Editing a nanobody against a bacterial EthD domain protein

The surface this nanobody covers on its target, a bacterial EthD domain-containing protein, runs along a stretch of helices and loops and onto the edge of a neighbouring strand. It mixes leucines and aromatic rings with charged side chains and exposed backbone. Every structure and every effect on binding described here is a computed prediction, and none has been measured.

Target sequence: MTDHQGLLLFMADIDAKREDEFNRWYEEEHVPERLAIPGFLRACRYKAVVGAPRYLALYEVVSPDVFSSAEYLRYLKGPGETAGTKSILTSTTNVTRNIYMKISERRA

Starting nanobody: DVQLQASGGGSVQAGGSLRLSCVASQNILINFIMGWYRQVPGSQRERVALISLGAADYAGSVEGRFTISRDNAKNSIYLQMNNLKPEDSAVYYCRADNGRYYWGQGTQVTVSS

Predicted complex (target, then binder):
């Protein structure tokens, strides 16, 4: 049983023709849906200035165990399975999804 | 990319059992949420069950009758379907999800009265 915070990293590319749709879906639908899940603390999105893939999302959670919980799966089954999500998540490429445990933290 | 092959469909009488299998072309272990969906003609695909590394979740209509499981060494998931009803007749699809959805080909399940 871990008592350390977790992090979900998601990186992807999206076809240029769908980029506006992808960003709108992410901000208006996907991030709010994820933050409503018990144990999700914070979400940040980034667009690459250098490197690839072009988009990065980070989700801080109370524990990495959140992602293996029945509660998480139940949210994906309901609020997280919209027509928009189905469309977007069949169009992403160069996808990376990793789950990390926070092992240290320092502040400036 | 991930390719998925579903199998194990067939015809059974109501009250019978079937076991579906889905084999992935590559490692689907830690970072994928796997699932089974079903579809009758003219309807949208309906979520039946999801499985992560540590938990499973089921549609209410199948809870207690169906069991999803995974075998990470074989890159496979399964759906054990017991006490089948005519309403369970559909094409069943497996899906892999690592932040992108990958779909398998369907396998037909037909339950007769």
């Amino acid at each position: 049983m871990t008592d350390h915070q977790g992090l979900l990293l998601f990186m992807a590319d999206i076809d240029a023709k769908r980029e506006d749709e992808f960003n709108r879906w992410y901000e208006e639908e996907h991030v709010p849906e994820r933050l409503a899940i018990p144990g999700f603390l914070r979400a940040c999105r980034y667009k690459a200035v250098v490197g690839a893939p072009r988009y990065l999302a980070l989700y801080e959670v109370v524990s990495p165990d959140v992602f293996s919980s029945a509660e998480y799966l139940r949210y994906l089954k309901g609020p997280g399975e919209t027509a928009g999500t189905k469309s977007i998540l069949t169009s992403t490429t160069n996808v990376t999804r990793n789950i990390y445990m926070k092992i240290s933290e320092r502040r400036a | 990319d991930v390719q998925l092959q579903a199998s194990g469909g067939g015809s059974v009488q109501a009250g019978g059992s079937l076991r579906l299998s889905c084999v992935a072309s590559q490692n689907i272990l830690i970072n994928f949420i796997m699932g089974w969906y079903r579809q009758v003609p003219g309807s949208q695909r309906e979520r039946v069950a999801l499985i992560s590394l540590g938990a499973a979740d089921y549609a209410g209509s199948v809870e207690g009758r169906f069991t999803i499981s995974r075998d990470n060494a074989k890159n496979s998931i399964y759906l054990q379907m017991n006490n089948l009803k005519p309403e369970d007749s559909a094409v069943y699809y497996c899906r892999a999800d690592n932040g992108r959805y990958y779909w398998g080909q369907g396998t037909q399940v037909t339950v007769s009265s």

Numbering is sequential along each chain and follows no antibody scheme. At the start, CDR2 lies across the target's A70, L73, R74 and K77, CDR1 reaches Y72, L73 and R97, and CDR3 meets K86, L89, T92 and V95. The binder's Y37, R47 and R95 converge on the target's E81. Each design is built on the best so far, the incumbent, and compared with it.

1. With mutant A56T, predicted target binding is about preserved. This CDR2 position only grazes the target's L73, whether as alanine or threonine. Elsewhere, the binder's R47 loses its salt bridge to the target's E81, and the binder's Y58 its backbone hydrogen bond to the target's K77, at no evident cost. The starting sequence remains the incumbent.

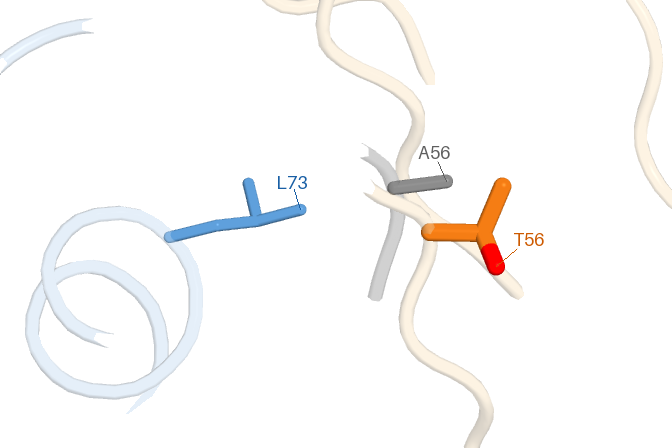
A56T beside the target's L73, with the old side chain gray, the new one orange and target residues blue. Throughout, dashed lines are the polar contacts of just the one model drawn; the text goes by what most predictions agree on, which may be fewer bonds.

2. The predicted effect of I33M, A56V and G99W together is strongly detrimental, and they are dropped. In the incumbent, I33 of CDR1 rests against the target's Y72 and L73, A56 brushes L73, and G99 of CDR3 lightly meets the target's F10, L89, T92 and R97. The variant cannot be placed reliably. Tryptophan may be too bulky here, but any of the edits could be responsible.

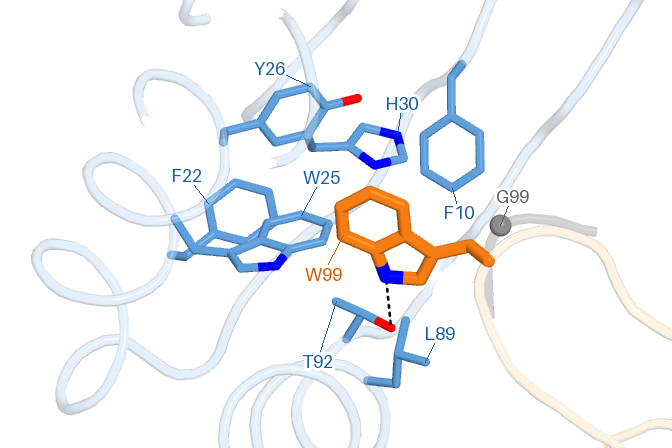
G99W with the target's F10, W25, Y26, H30 and L89.

3. If D57Y is engineered into this binder, the target is expected to find it a far looser partner. The CDR2 aspartate lies against the target's L73 and R74 and forms a salt bridge with K77. With tyrosine, no dependable complex emerges. A small acid presumably suits this basic patch better than a large neutral ring, so D57 stays.

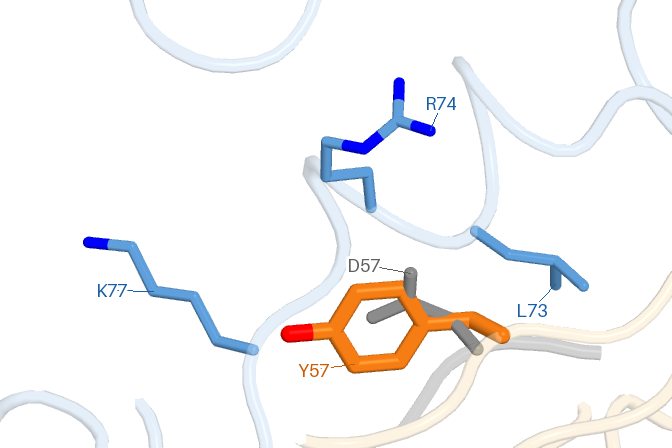
D57Y with the target's L73, R74 and K77.

4. With mutant S52A, predicted target binding is diminished. The CDR2 serine sits against the target's L73, and the alanine variant has no well-defined placement. Since only a hydroxyl is removed, a polar group may matter here, although the serine shows no hydrogen bond to the target. The edit is discarded.

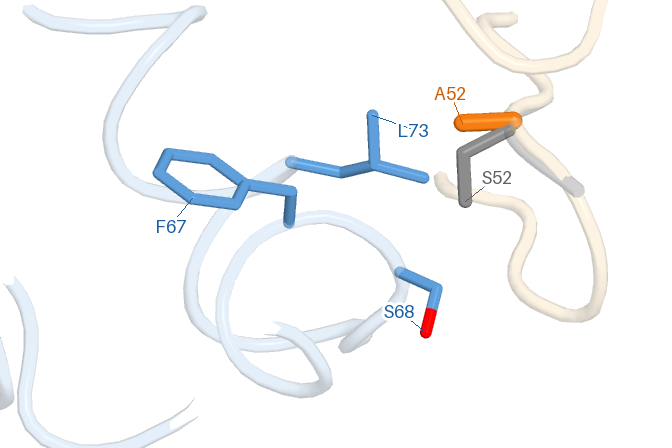
S52A with the target's F67, S68 and L73.

5. The computed effect of N98D on binding is strongly detrimental. The CDR3 asparagine only skims the target's F10, V95 and R97, yet the aspartate leaves the binding mode uncertain. A nearby arginine might seem to invite an acid, but a charge beside the target's F10 and V95 may be costly to shield from water. The binder keeps N98.

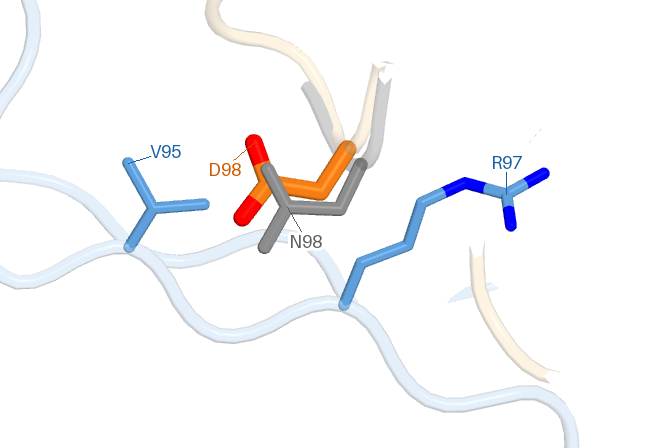
N98D, laid onto the incumbent's pose, with the target's V95 and R97.

6. If G99H is engineered into this binder, the target is expected to find it a tighter partner. Where glycine made only glancing contact, histidine nestles among the target's F10, W25, Y26, H30 and L89, hydrogen-bonds to Y26, and uses its backbone to bond with T92. A compact polar ring seems well matched to this aromatic pocket. The binder's R100 also gains a hydrogen bond to the backbone of the target's T90, its I33 shifts from the target's L73 to R97, and its D57 and R47 give up polar contacts with the target's K77. This design becomes the incumbent.

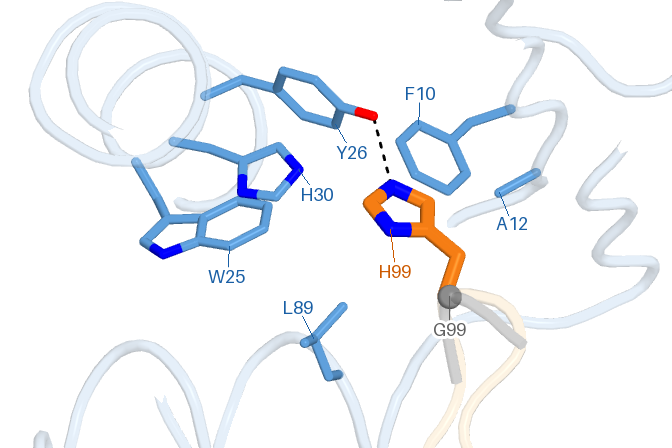
G99H with the target's F10, A12, W25, Y26, H30 and L89.

7. With mutant A56T, now on the H99 background, predicted target binding is greatly diminished. The alanine is only marginally in touch with the target's A70 and L73, and the threonine variant yields no trustworthy complex. The contacts do not explain why an edit that was neutral in design 1 should cost so much here. The incumbent stands.

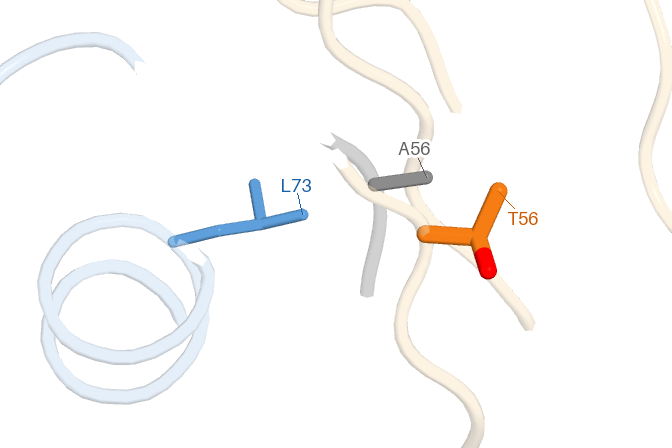
A56T beside the target's L73.

8. The predicted effect of N31S on binding is roughly neutral. The CDR1 asparagine hydrogen-bonds through its backbone to the target's R97, whereas serine keeps only a faint contact with that residue. The bond appears dispensable, at least with a small polar replacement. N31 is retained.

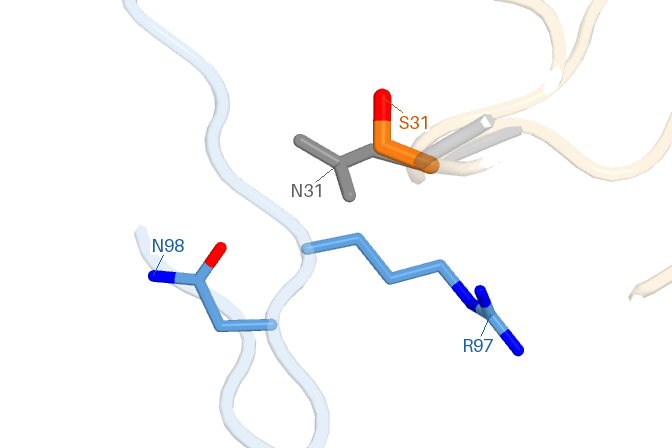
N31S with the target's R97 and N98.

9. If S52D, L53P and D97V are engineered into this binder, the target is expected to find it a far looser partner. In the incumbent, S52 touches the target's L73, L53 leans on the target's F67, and the binder's D97 in CDR3 has no persistent partner. The variant finds no convincing placement. A charge beside leucine or a proline constraining CDR2 could be to blame, but the edits cannot be separated, and none is kept.

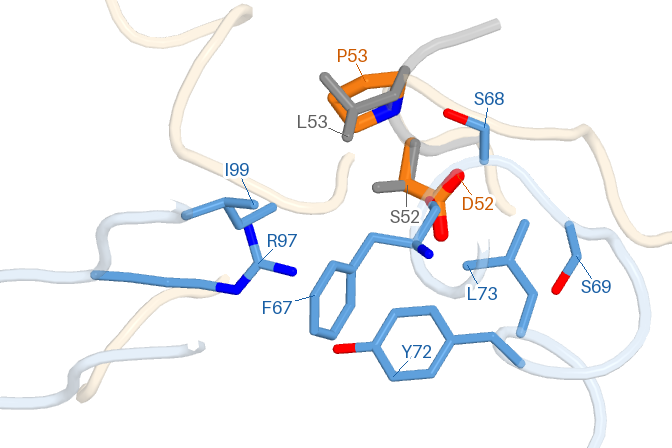
S52D and L53P, laid onto the incumbent's pose, with the target's F67, S68, Y72 and L73.

10. With mutant L53Y, predicted target binding is about preserved. Tyrosine exchanges the leucine's contact with the target's F67 for contacts with S68 and I99. There seems to be room for a ring here, but the trade is even, and leucine stays.

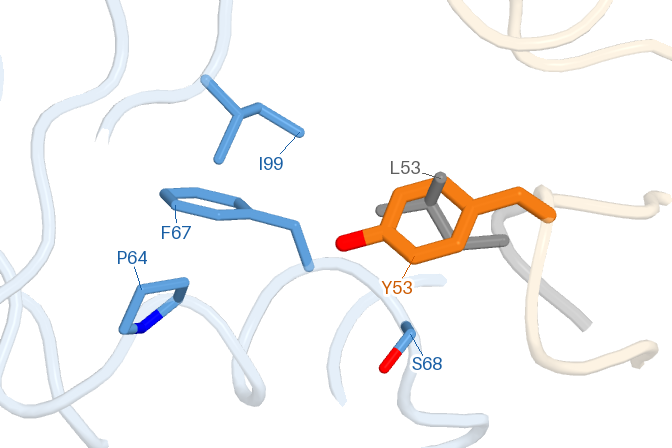
L53Y with the target's P64, F67, S68 and I99.

11. The computed effect of Y101V on binding is strongly detrimental. The CDR3 tyrosine lies against the target's L89, and their backbones share a hydrogen bond. With valine, the complex is no longer predicted with confidence. Valine could in principle make the same backbone bond, so the loss probably reflects the missing ring or a changed loop shape. Y101 is kept.

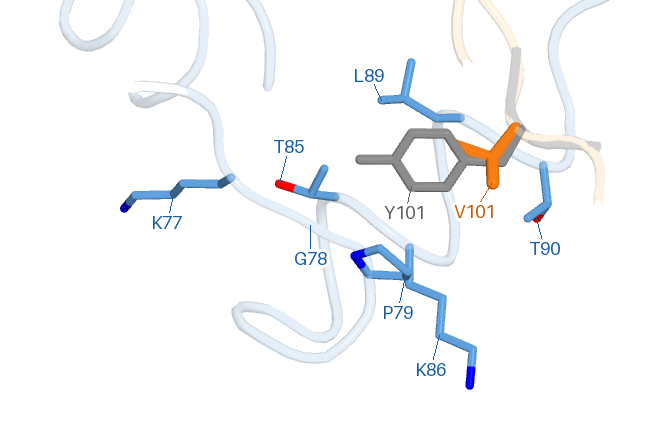
Y101V, laid onto the incumbent's pose, with the target's K77, T85, K86, L89 and T90.

12. If N31V is engineered into this binder, the target is expected to find it a far looser partner. The asparagine's backbone bonds to the target's R97, while the valine variant has no reliable placement. Serine lost that bond harmlessly, so the likelier problem is a branched, nonpolar side chain at this point in CDR1. The edit is dropped.

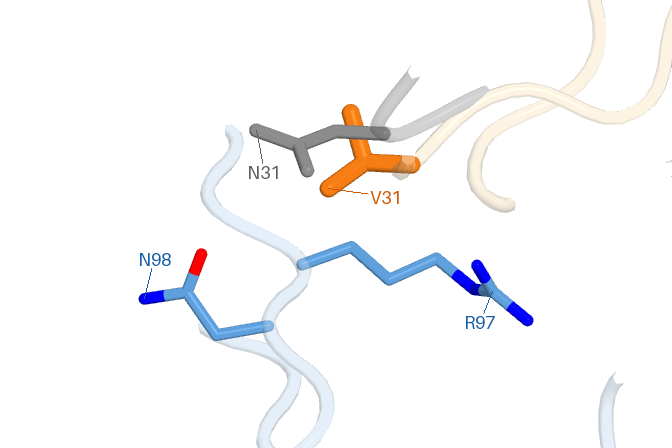
N31V with the target's R97 and N98.

13. With mutant I30S, predicted target binding is enhanced. Neither residue at this CDR1 position makes lasting contact with the target, so the interface offers no explanation. Replacing a greasy side chain may help the loop settle, though that is conjecture. This design, carrying S30 and H99, becomes the incumbent.

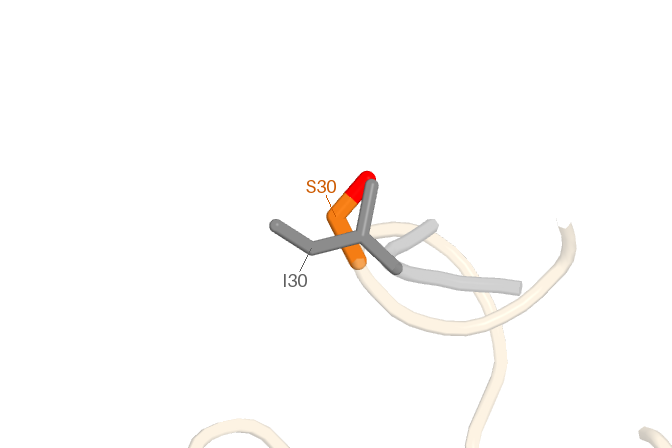
I30S, with no target residue close enough to be drawn.

14. The predicted effect of L29G, S52N and A56T together is favorable. Position 29 in CDR1 has no steady target contact before or after, and T56 brushes the target's A70 and L73 just as alanine did. N52 keeps the serine's contact with L73 and adds a hydrogen bond to the backbone of the target's F67, plausibly because the amide reaches farther. In the framework, Y37 now lies against the target's E81, R47 regains its salt bridge to it, and Q44 meets the target's T82. The credit belongs to the set, and all three edits pass into the new incumbent.

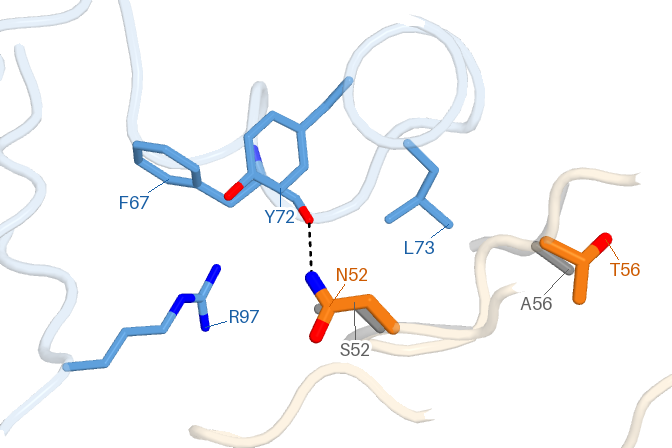
S52N and A56T with the target's F67, Y72, L73 and R97.

15. If L53F, D57N and R95L are engineered into this binder, the target is expected to find it a far looser partner. In the incumbent, L53 rests on the target's F67 and S68, D57 forms a salt bridge with the target's R74, and the binder's R95 in CDR3 just reaches the target's E81. The variant cannot be positioned with confidence. Removing charges that complement the target is a plausible cause, especially as a ring was tolerated at 53, but no edit is isolated. The incumbent stands.

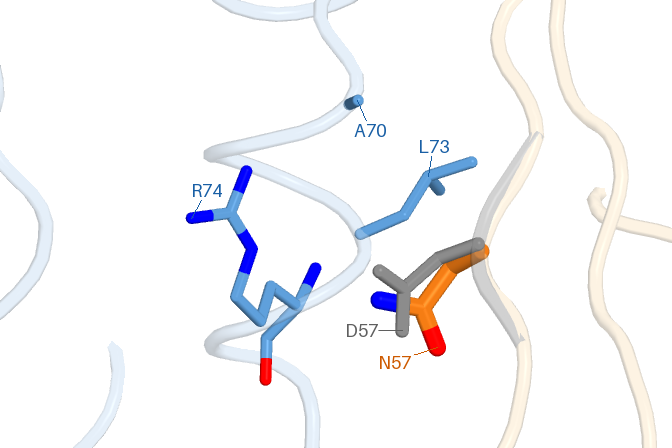
D57N, laid onto the incumbent's pose, with the target's A70, L73 and R74.

16. With mutant G29L, N52S and H99G, predicted target binding is greatly diminished. These edits restore starting residues. L29 still has no regular partner, S52 loses the bond to the target's F67 and only grazes S68 and L73, and G99 vacates the aromatic pocket, giving up the bonds to the target's Y26 and T92. Renewed contacts from the binder's I33 to the target's L73, and from its A55 to the target's A70, do not compensate. The result agrees with design 6 on the value of histidine, though the other reversions may contribute. None is kept.

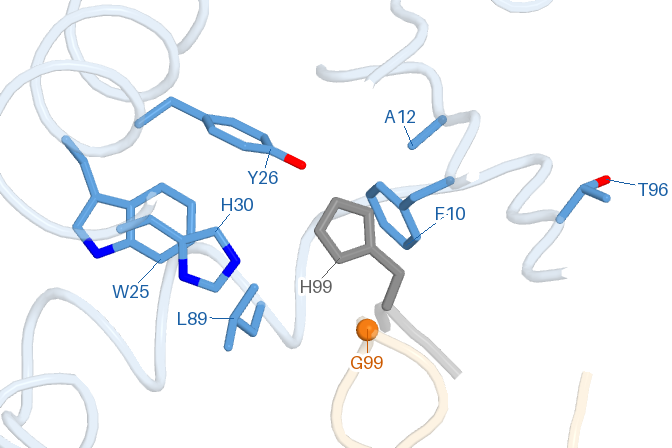
H99G with the target's F10, A12, W25, Y26, H30 and L89.

The best overall is design 14, carrying L29G, I30S, S52N, A56T and G99H. Its predicted binding is far better than that of the start, and its modelled interface is moderately confident.

Final nanobody: DVQLQASGGGSVQAGGSLRLSCVASQNIGSNFIMGWYRQVPGSQRERVALINLGATDYAGSVEGRFTISRDNAKNSIYLQMNNLKPEDSAVYYCRADNHRYYWGQGTQVTVSS

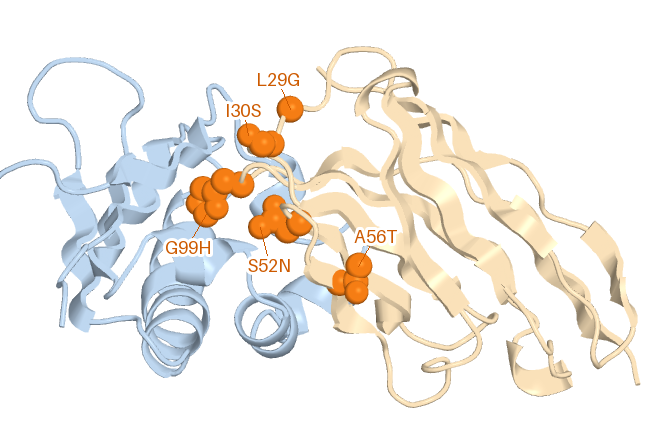
The final complex, with the target pale blue, the binder pale orange and the side chains that differ from the start as orange spheres.

For this target, the predictions favor a CDR3 with histidine at 99 in the pocket formed by the target's F10, Y26, H30 and L89, flanked by neutral N98 and by R100 and aromatic Y101, which bond to the backbone of the target's T92 and L89. CDR2 should cover the target's L73, with a neutral polar residue at 52, leucine or tyrosine at 53, and aspartate at 57 facing the target's basic R74 and K77. The framework's Y37 and R47 complement the target's E81, although they were never varied. In CDR1, the predictions favor serine at 30 and asparagine or serine at 31. The single edits to avoid are N31V, S52A, D57Y, N98D and Y101V, while threonine at 56 appears to depend on the sequence around it.